The target is a cytochrome b5 heme-binding domain-containing protein from Fungi incertae sedis.

Target sequence: MSTLQLLLEQFKANPINWALAAILTYILRYFTISNKPPQIPAKHPEVLVFKNYTPVDLLPYNGENDSRILMGVNGSVYDVTQGRNFYGPGSPYANFAGHDASRGLAKNSFDEDMMVDPHGPIDKLEDLEADDWQSLKEWENLFAGKYLLVGKLVENHSK

Starting nanobody, numbered sequentially along the chain: EVKLVESGGGLVQPGGSLRLSCAASGFTRRIARMAWYRQTPGKQRDLVADITIFGDTNYGDSVKGRFTISRDNTKNTVYLQMNSLKPEDTAVYYCTAGELGRGYYNPSYASWGQGTQVTVSS

Every structure and every shift in binding described here comes from computation, not from experiment.

Q: What do Phe54→Val and Gly101→Met do to the nanobody?

A: Phe54, in the binder's CDR2 loop, lies against the target's Trp139, Leu142, Phe143, Lys146 and Tyr147. Gly101, in CDR3, hydrogen-bonds through its backbone to target Glu138. In silico, the variant underperforms the starting design by a wide margin. No reliable binding pose emerges; lost packing at 54, crowding at 101 or both could be responsible.

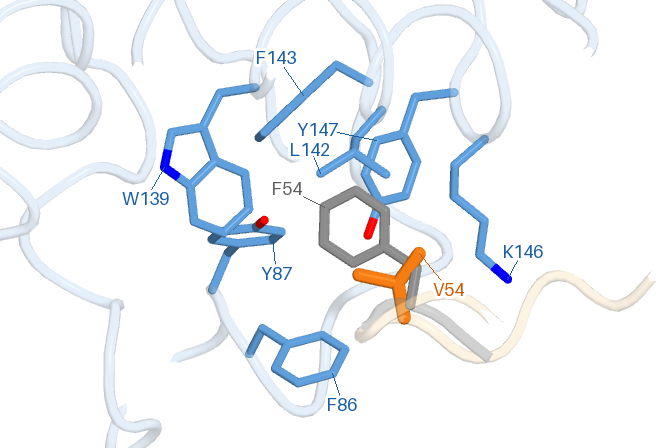
Phe54→Val is overlaid on the earlier pose near target Trp139, Leu142 and Phe143, with the old side chain gray, the new one orange and target residues blue. These views use one predicted model apiece and draw its polar contacts as dashes; some don't hold up in repeat predictions, and the text doesn't count them.

Q: How does Arg102→Gly fare?

A: This CDR3 arginine only grazes the target's Gln134 and Glu138. Replacing it is predicted to be deleterious, so the starting design remains the running best. The binder's placement becomes uncertain, which such light contacts hardly explain. Three consecutive glycines may leave the loop too flexible.

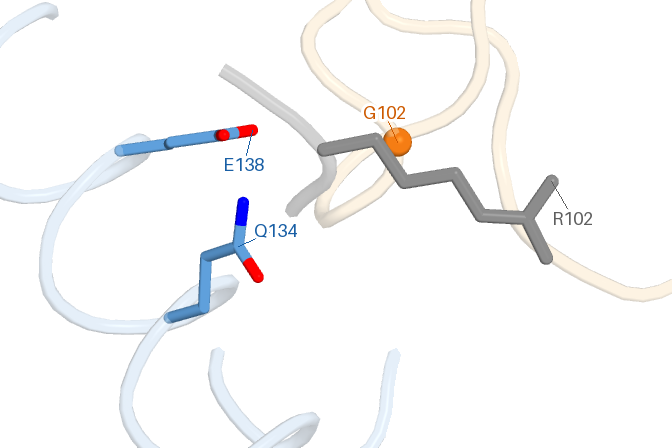
Arg102→Gly is shown beside target Gln134 and Glu138.

Q: What about Arg30→Asn with Asn106→Asp?

A: Arg30, in CDR1, brushes the target's Tyr93, Asn108, Phe110 and Trp139, while Asn106, in CDR3, has no consistent partner. The variant outperforms the start in silico and becomes the running best.

Asn30 just reaches target Trp139, and Asp106 still makes no lasting contact, but the binder shifts. Its Phe54 gains a backbone hydrogen bond to target Lys146, and its Tyr105 settles against target Glu138. Meanwhile, binder Arg29 loses a salt bridge to target Asp131, and binder Ile53 loses its packing against target Trp139. The gain may come from this repositioning, though neither substitution can be credited alone.

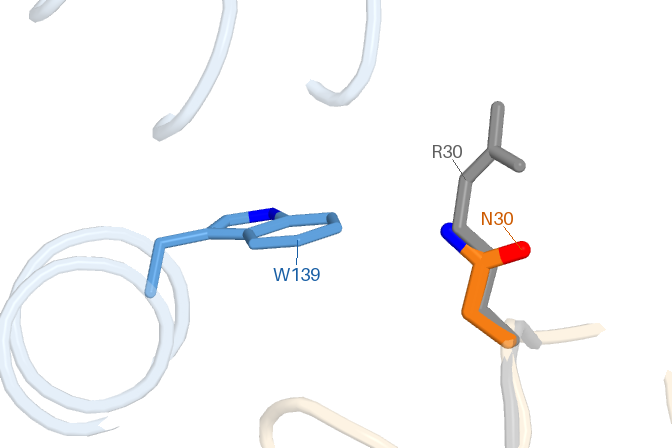
Arg30→Asn appears beside target Trp139, with the old binder laid onto the new pose.

Q: What happens with Gly101→His?

A: The glycine's backbone still hydrogen-bonds to target Glu138. Histidine is predicted to be strongly deleterious, and no convincing complex forms. A backbone this close to the target probably leaves little room for a ring.

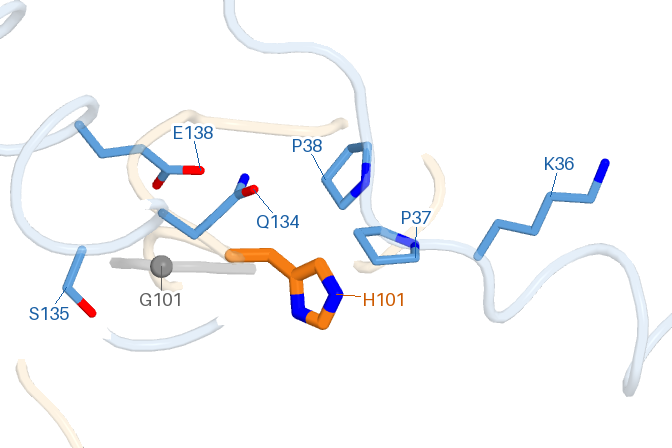
Gly101→His is overlaid on the earlier pose near target Gln134, Ser135 and Glu138.

Q: And Phe54→Leu?

A: The phenylalanine contacts target Trp139, Leu142, Phe143, Lys146 and Tyr147. Leucine greatly outperforms it in silico and joins Asn30 and Asp106 in the running best.

Leu54 keeps the packing against target Leu142, Phe143 and Lys146, along with the backbone hydrogen bond, and neighboring Ile53 regains target Trp139. Elsewhere, binder Tyr104 loses a hydrogen bond to target Asn141, and binder Tyr105 leaves target Gln39 and Ile40. Leucine is hydrophobic but smaller than phenylalanine, so it may let CDR2 sit more comfortably on this helical surface. Valine is shorter still, but its earlier result cannot be separated from Gly101→Met.

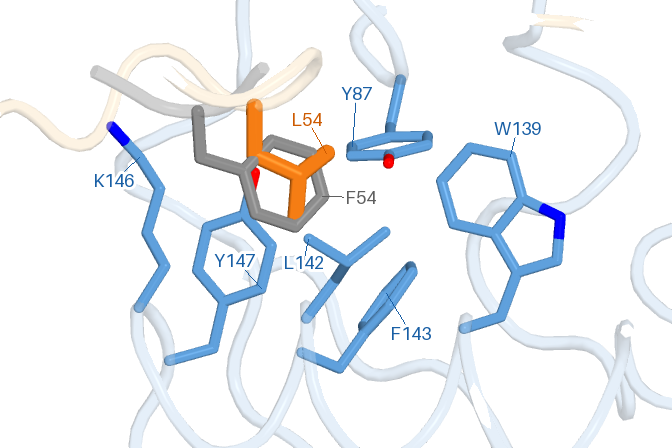
Phe54→Leu is shown among target Trp139, Leu142, Phe143, Lys146 and Tyr147.

Q: What comes of pairing Arg29→Lys with Tyr104→Val?

A: Arg29, in CDR1, hydrogen-bonds to target Ser135, and Tyr104, in CDR3, rests on target Glu138 and Leu142. The pair falls far short of the running best in silico, with no dependable pose. Lysine keeps the charge but may miss the hydrogen bond, and valine probably cannot cover the same surface as a ring.

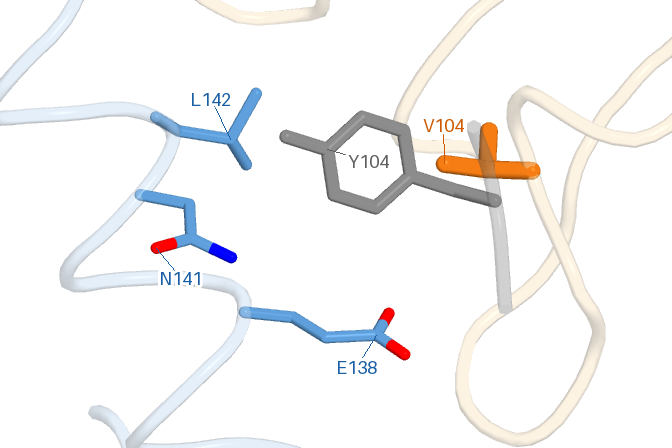
Tyr104→Val is overlaid on the earlier pose by target Glu138, Asn141 and Leu142.

Q: How do Arg29→Leu and Tyr104→Gly compare with the running best?

A: The same target contacts are involved: Ser135 for the arginine, Glu138 and Leu142 for the tyrosine. This combination is predicted to be highly deleterious, and its docking is unresolved. Leucine's side chain cannot hydrogen-bond and glycine has none to pack, so either loss could matter.

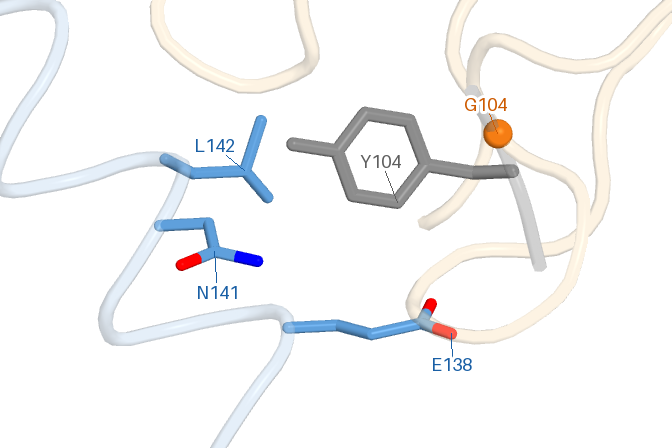
Tyr104→Gly is superimposed on the earlier pose near target Glu138, Asn141 and Leu142.

Q: What is the effect of Leu100→Ser?

A: Leu100, in CDR3, nestles against the target's Glu138 and Trp139. Serine underperforms severely in silico, leaving no trustworthy pose. This lone substitution suggests that the site needs nonpolar bulk beside the tryptophan, which a small polar side chain cannot supply.

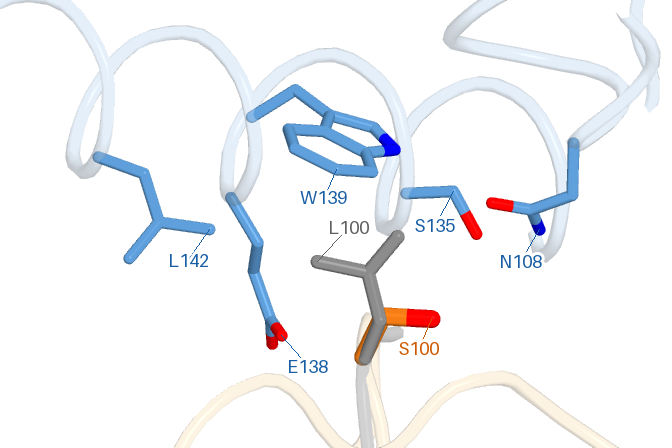
Leu100→Ser is overlaid on the earlier pose beside target Glu138, Trp139 and Leu142.

Q: What if Ala32→Phe accompanies Tyr104→Met?

A: Ala32, in CDR1, lightly contacts target Leu142, while binder Tyr104 covers both that leucine and target Glu138. The predicted effect is strongly deleterious, and the binder cannot be placed with confidence. Phenylalanine may overfill a tight space, and flexible methionine may be a poor stand-in for a flat ring.

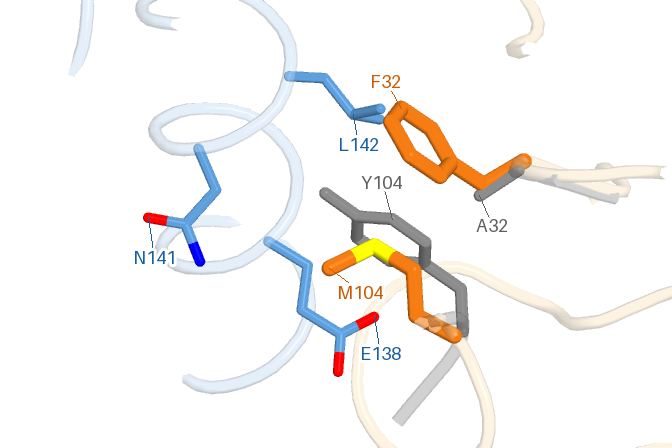
Tyr104→Met and Ala32→Phe are drawn on the earlier pose with target Glu138, Asn141 and Leu142.

Q: How does Gly101→Glu with Tyr104→Phe turn out?

A: Both original residues meet target Glu138, the glycine by its backbone and the tyrosine by packing. In silico, the variant heavily underperforms the running best and finds no clear pose. A new carboxylate would plausibly crowd and repel that target glutamate, though losing the tyrosine hydroxyl could contribute.

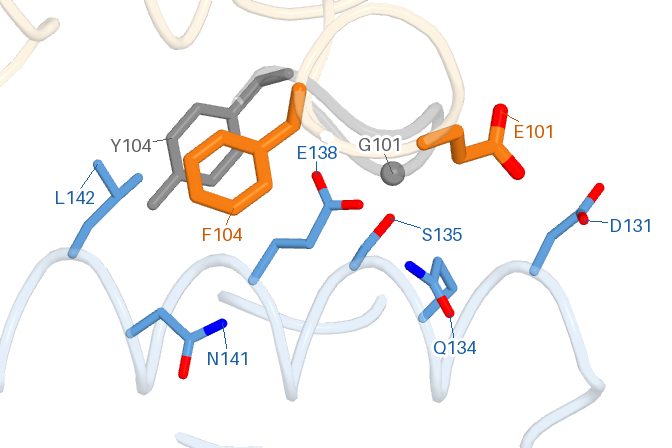
Tyr104→Phe and Gly101→Glu are overlaid on the earlier pose near target Ser135, Glu138 and Asn141.

Q: And when Tyr104→Phe comes with Tyr105→Ile instead?

A: Binder Tyr104 lies on target Glu138 and Leu142, while its neighbor Tyr105 now only skims target Gln134 and Glu138. This pair is also predicted to be very deleterious, with no settled pose. The hydroxyl at 104 may matter, or the ring at 105 may support the loop; the contacts do not say which.

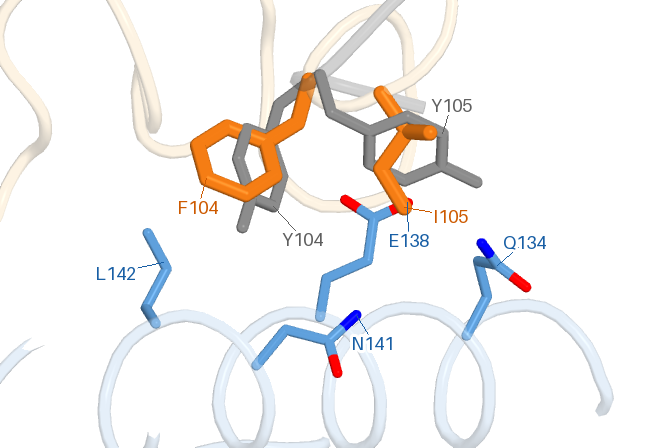
Tyr104→Phe and Tyr105→Ile appear on the earlier pose with target Gln134, Glu138, Asn141 and Leu142.

Q: What do Leu100→Lys and Tyr105→Arg bring?

A: The leucine presses against target Glu138 and Trp139, and the tyrosine sits at the fringe of that same glutamate. The variant underperforms sharply in silico, and no credible arrangement appears. Positive charges can complement a glutamate, but burying one in place of leucine may cost more than it returns.

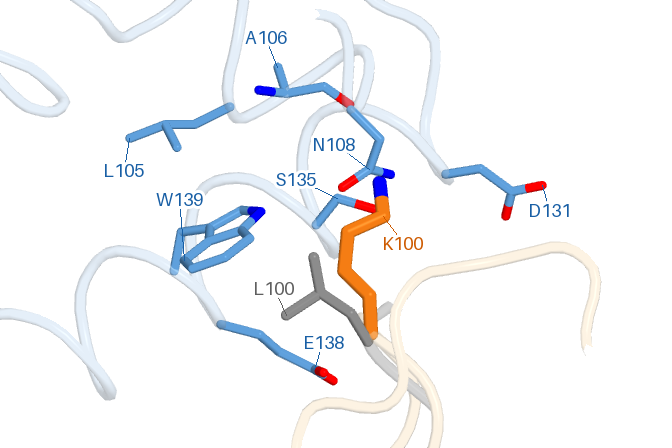
Leu100→Lys is overlaid on the earlier pose near target Ser135, Glu138 and Trp139.

Q: Where do Leu54→Met and Leu100→Arg lead?

A: Binder Leu54 contacts target Leu142, Phe143 and Lys146, and binder Leu100 contacts target Glu138 and Trp139. Replacing both is predicted to be severely deleterious. The pose is too uncertain to interpret, but the result fits a preference for a nonpolar residue at 100. Methionine's share is unknown.

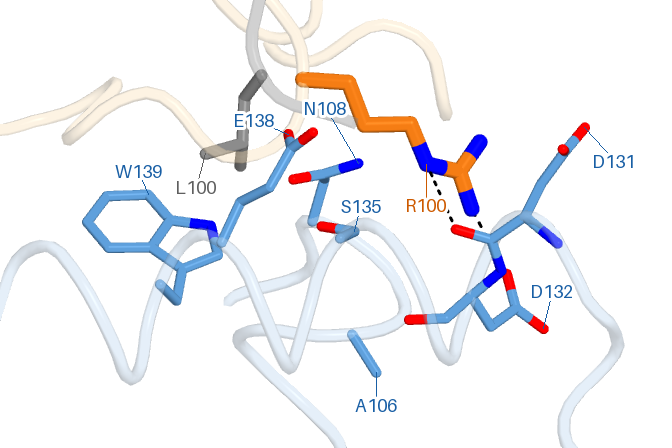
Leu100→Arg is shown with target Asp131, Ser135, Glu138 and Trp139.

Q: How about Arg29→Phe with Asn58→Glu?

A: The arginine hydrogen-bonds to target Ser135, whereas Asn58, in CDR2, has no regular contact. The running best far outperforms this variant in silico. No well-defined complex results, perhaps because phenylalanine cannot make that hydrogen bond, although the added charge at 58 could also play a part.

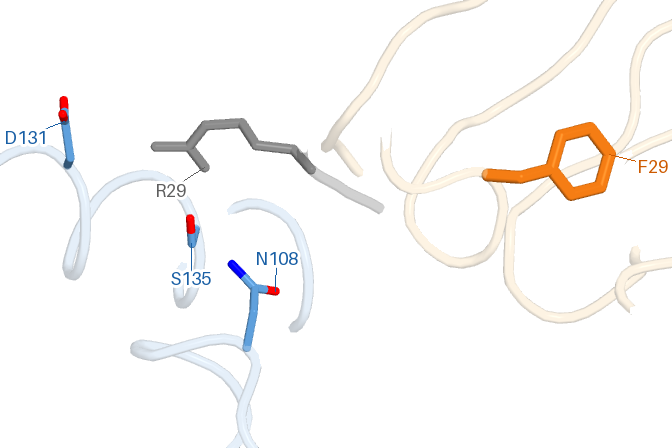
Arg29→Phe is superimposed on the earlier pose near target Asn108, Asp131 and Ser135.

Q: What does Gly101→Ser do?

A: This adds a small side chain where the binder's backbone bonds to target Glu138. It is predicted to be strongly deleterious, again without a reliable pose. Since serine and histidine each do such harm alone, the position probably needs glycine's tiny size or its unusual backbone angles. The methionine and glutamate variants fit that reading.

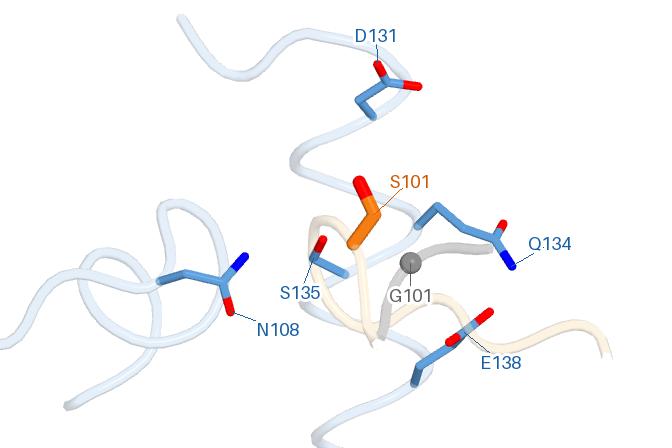
Gly101→Ser is overlaid on the earlier pose beside target Gln134, Ser135 and Glu138.

Q: What follows from Asn30→Ile with Asp56→Ala?

A: Binder Asn30 makes glancing contact with target Asn108 and Trp139. Asp56, in CDR2, leans on target Lys146, its salt-bridge partner in the starting design. The pair is predicted to be beneficial, and both substitutions are kept.

Ile30 and Ala56 make the same contacts as their predecessors, while binder Leu54 loses its backbone hydrogen bond to target Lys146, so the contacts do not explain the gain. Perhaps less polar side chains are easier to strip of water beside a tryptophan and the hydrocarbon stem of a lysine.

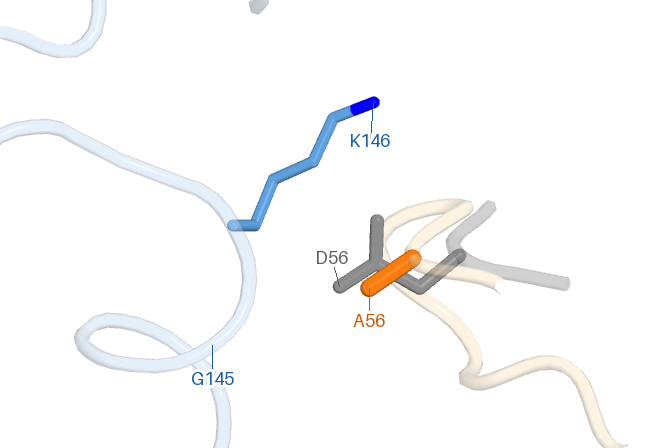
Asp56→Ala is shown next to target Gly145 and Lys146.

That variant is the best overall. It carries Arg30→Ile, Phe54→Leu, Asp56→Ala and Asn106→Asp, far outperforms the start in silico, and has a confidently predicted interface.

Final sequence: EVKLVESGGGLVQPGGSLRLSCAASGFTRIIARMAWYRQTPGKQRDLVADITILGATNYGDSVKGRFTISRDNTKNTVYLQMNSLKPEDTAVYYCTAGELGRGYYDPSYASWGQGTQVTVSS

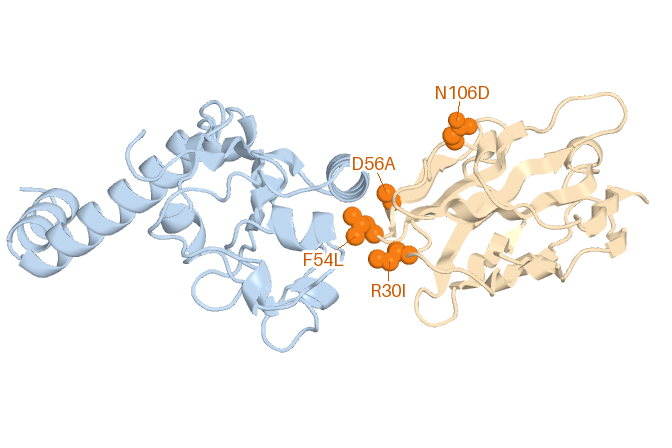
The whole final complex is shown with the target pale blue, the binder pale orange and the side chains that differ from the start as orange spheres.

The predictions favor a binder that covers the target's helical stretch from Glu138 to Lys146 with CDR2 and CDR3. In CDR2, that means modestly sized, largely nonpolar side chains: Thr52 on target Leu142, Ile53 on target Trp139, and leucine in preference to phenylalanine at 54, against target Leu142, Phe143 and Lys146. The binder's small Ala32 and Ala56 add packing on target Leu142 and Lys146, respectively. Its Ile30, Ala56 and Asp106 are supported only as members of pairs.

In CDR3, the predictions favor a hydrophobic Leu100 against target Glu138 and Trp139, with glycines at 101 and 103 offering backbone hydrogen bonds to that glutamate. Binder Tyr104 and Tyr105 pack around the same residue, and in the final model Tyr104 also covers target Leu142 and hydrogen-bonds to target Asn141.

The clearest things to avoid in the binder are a side chain at 101, a polar or charged residue at 100, and glycine at 102. Its Arg29, Tyr104 and Tyr105 also look worth keeping, with less certainty: every variant that replaces one is predicted to bind much more weakly, but each also carries a second substitution.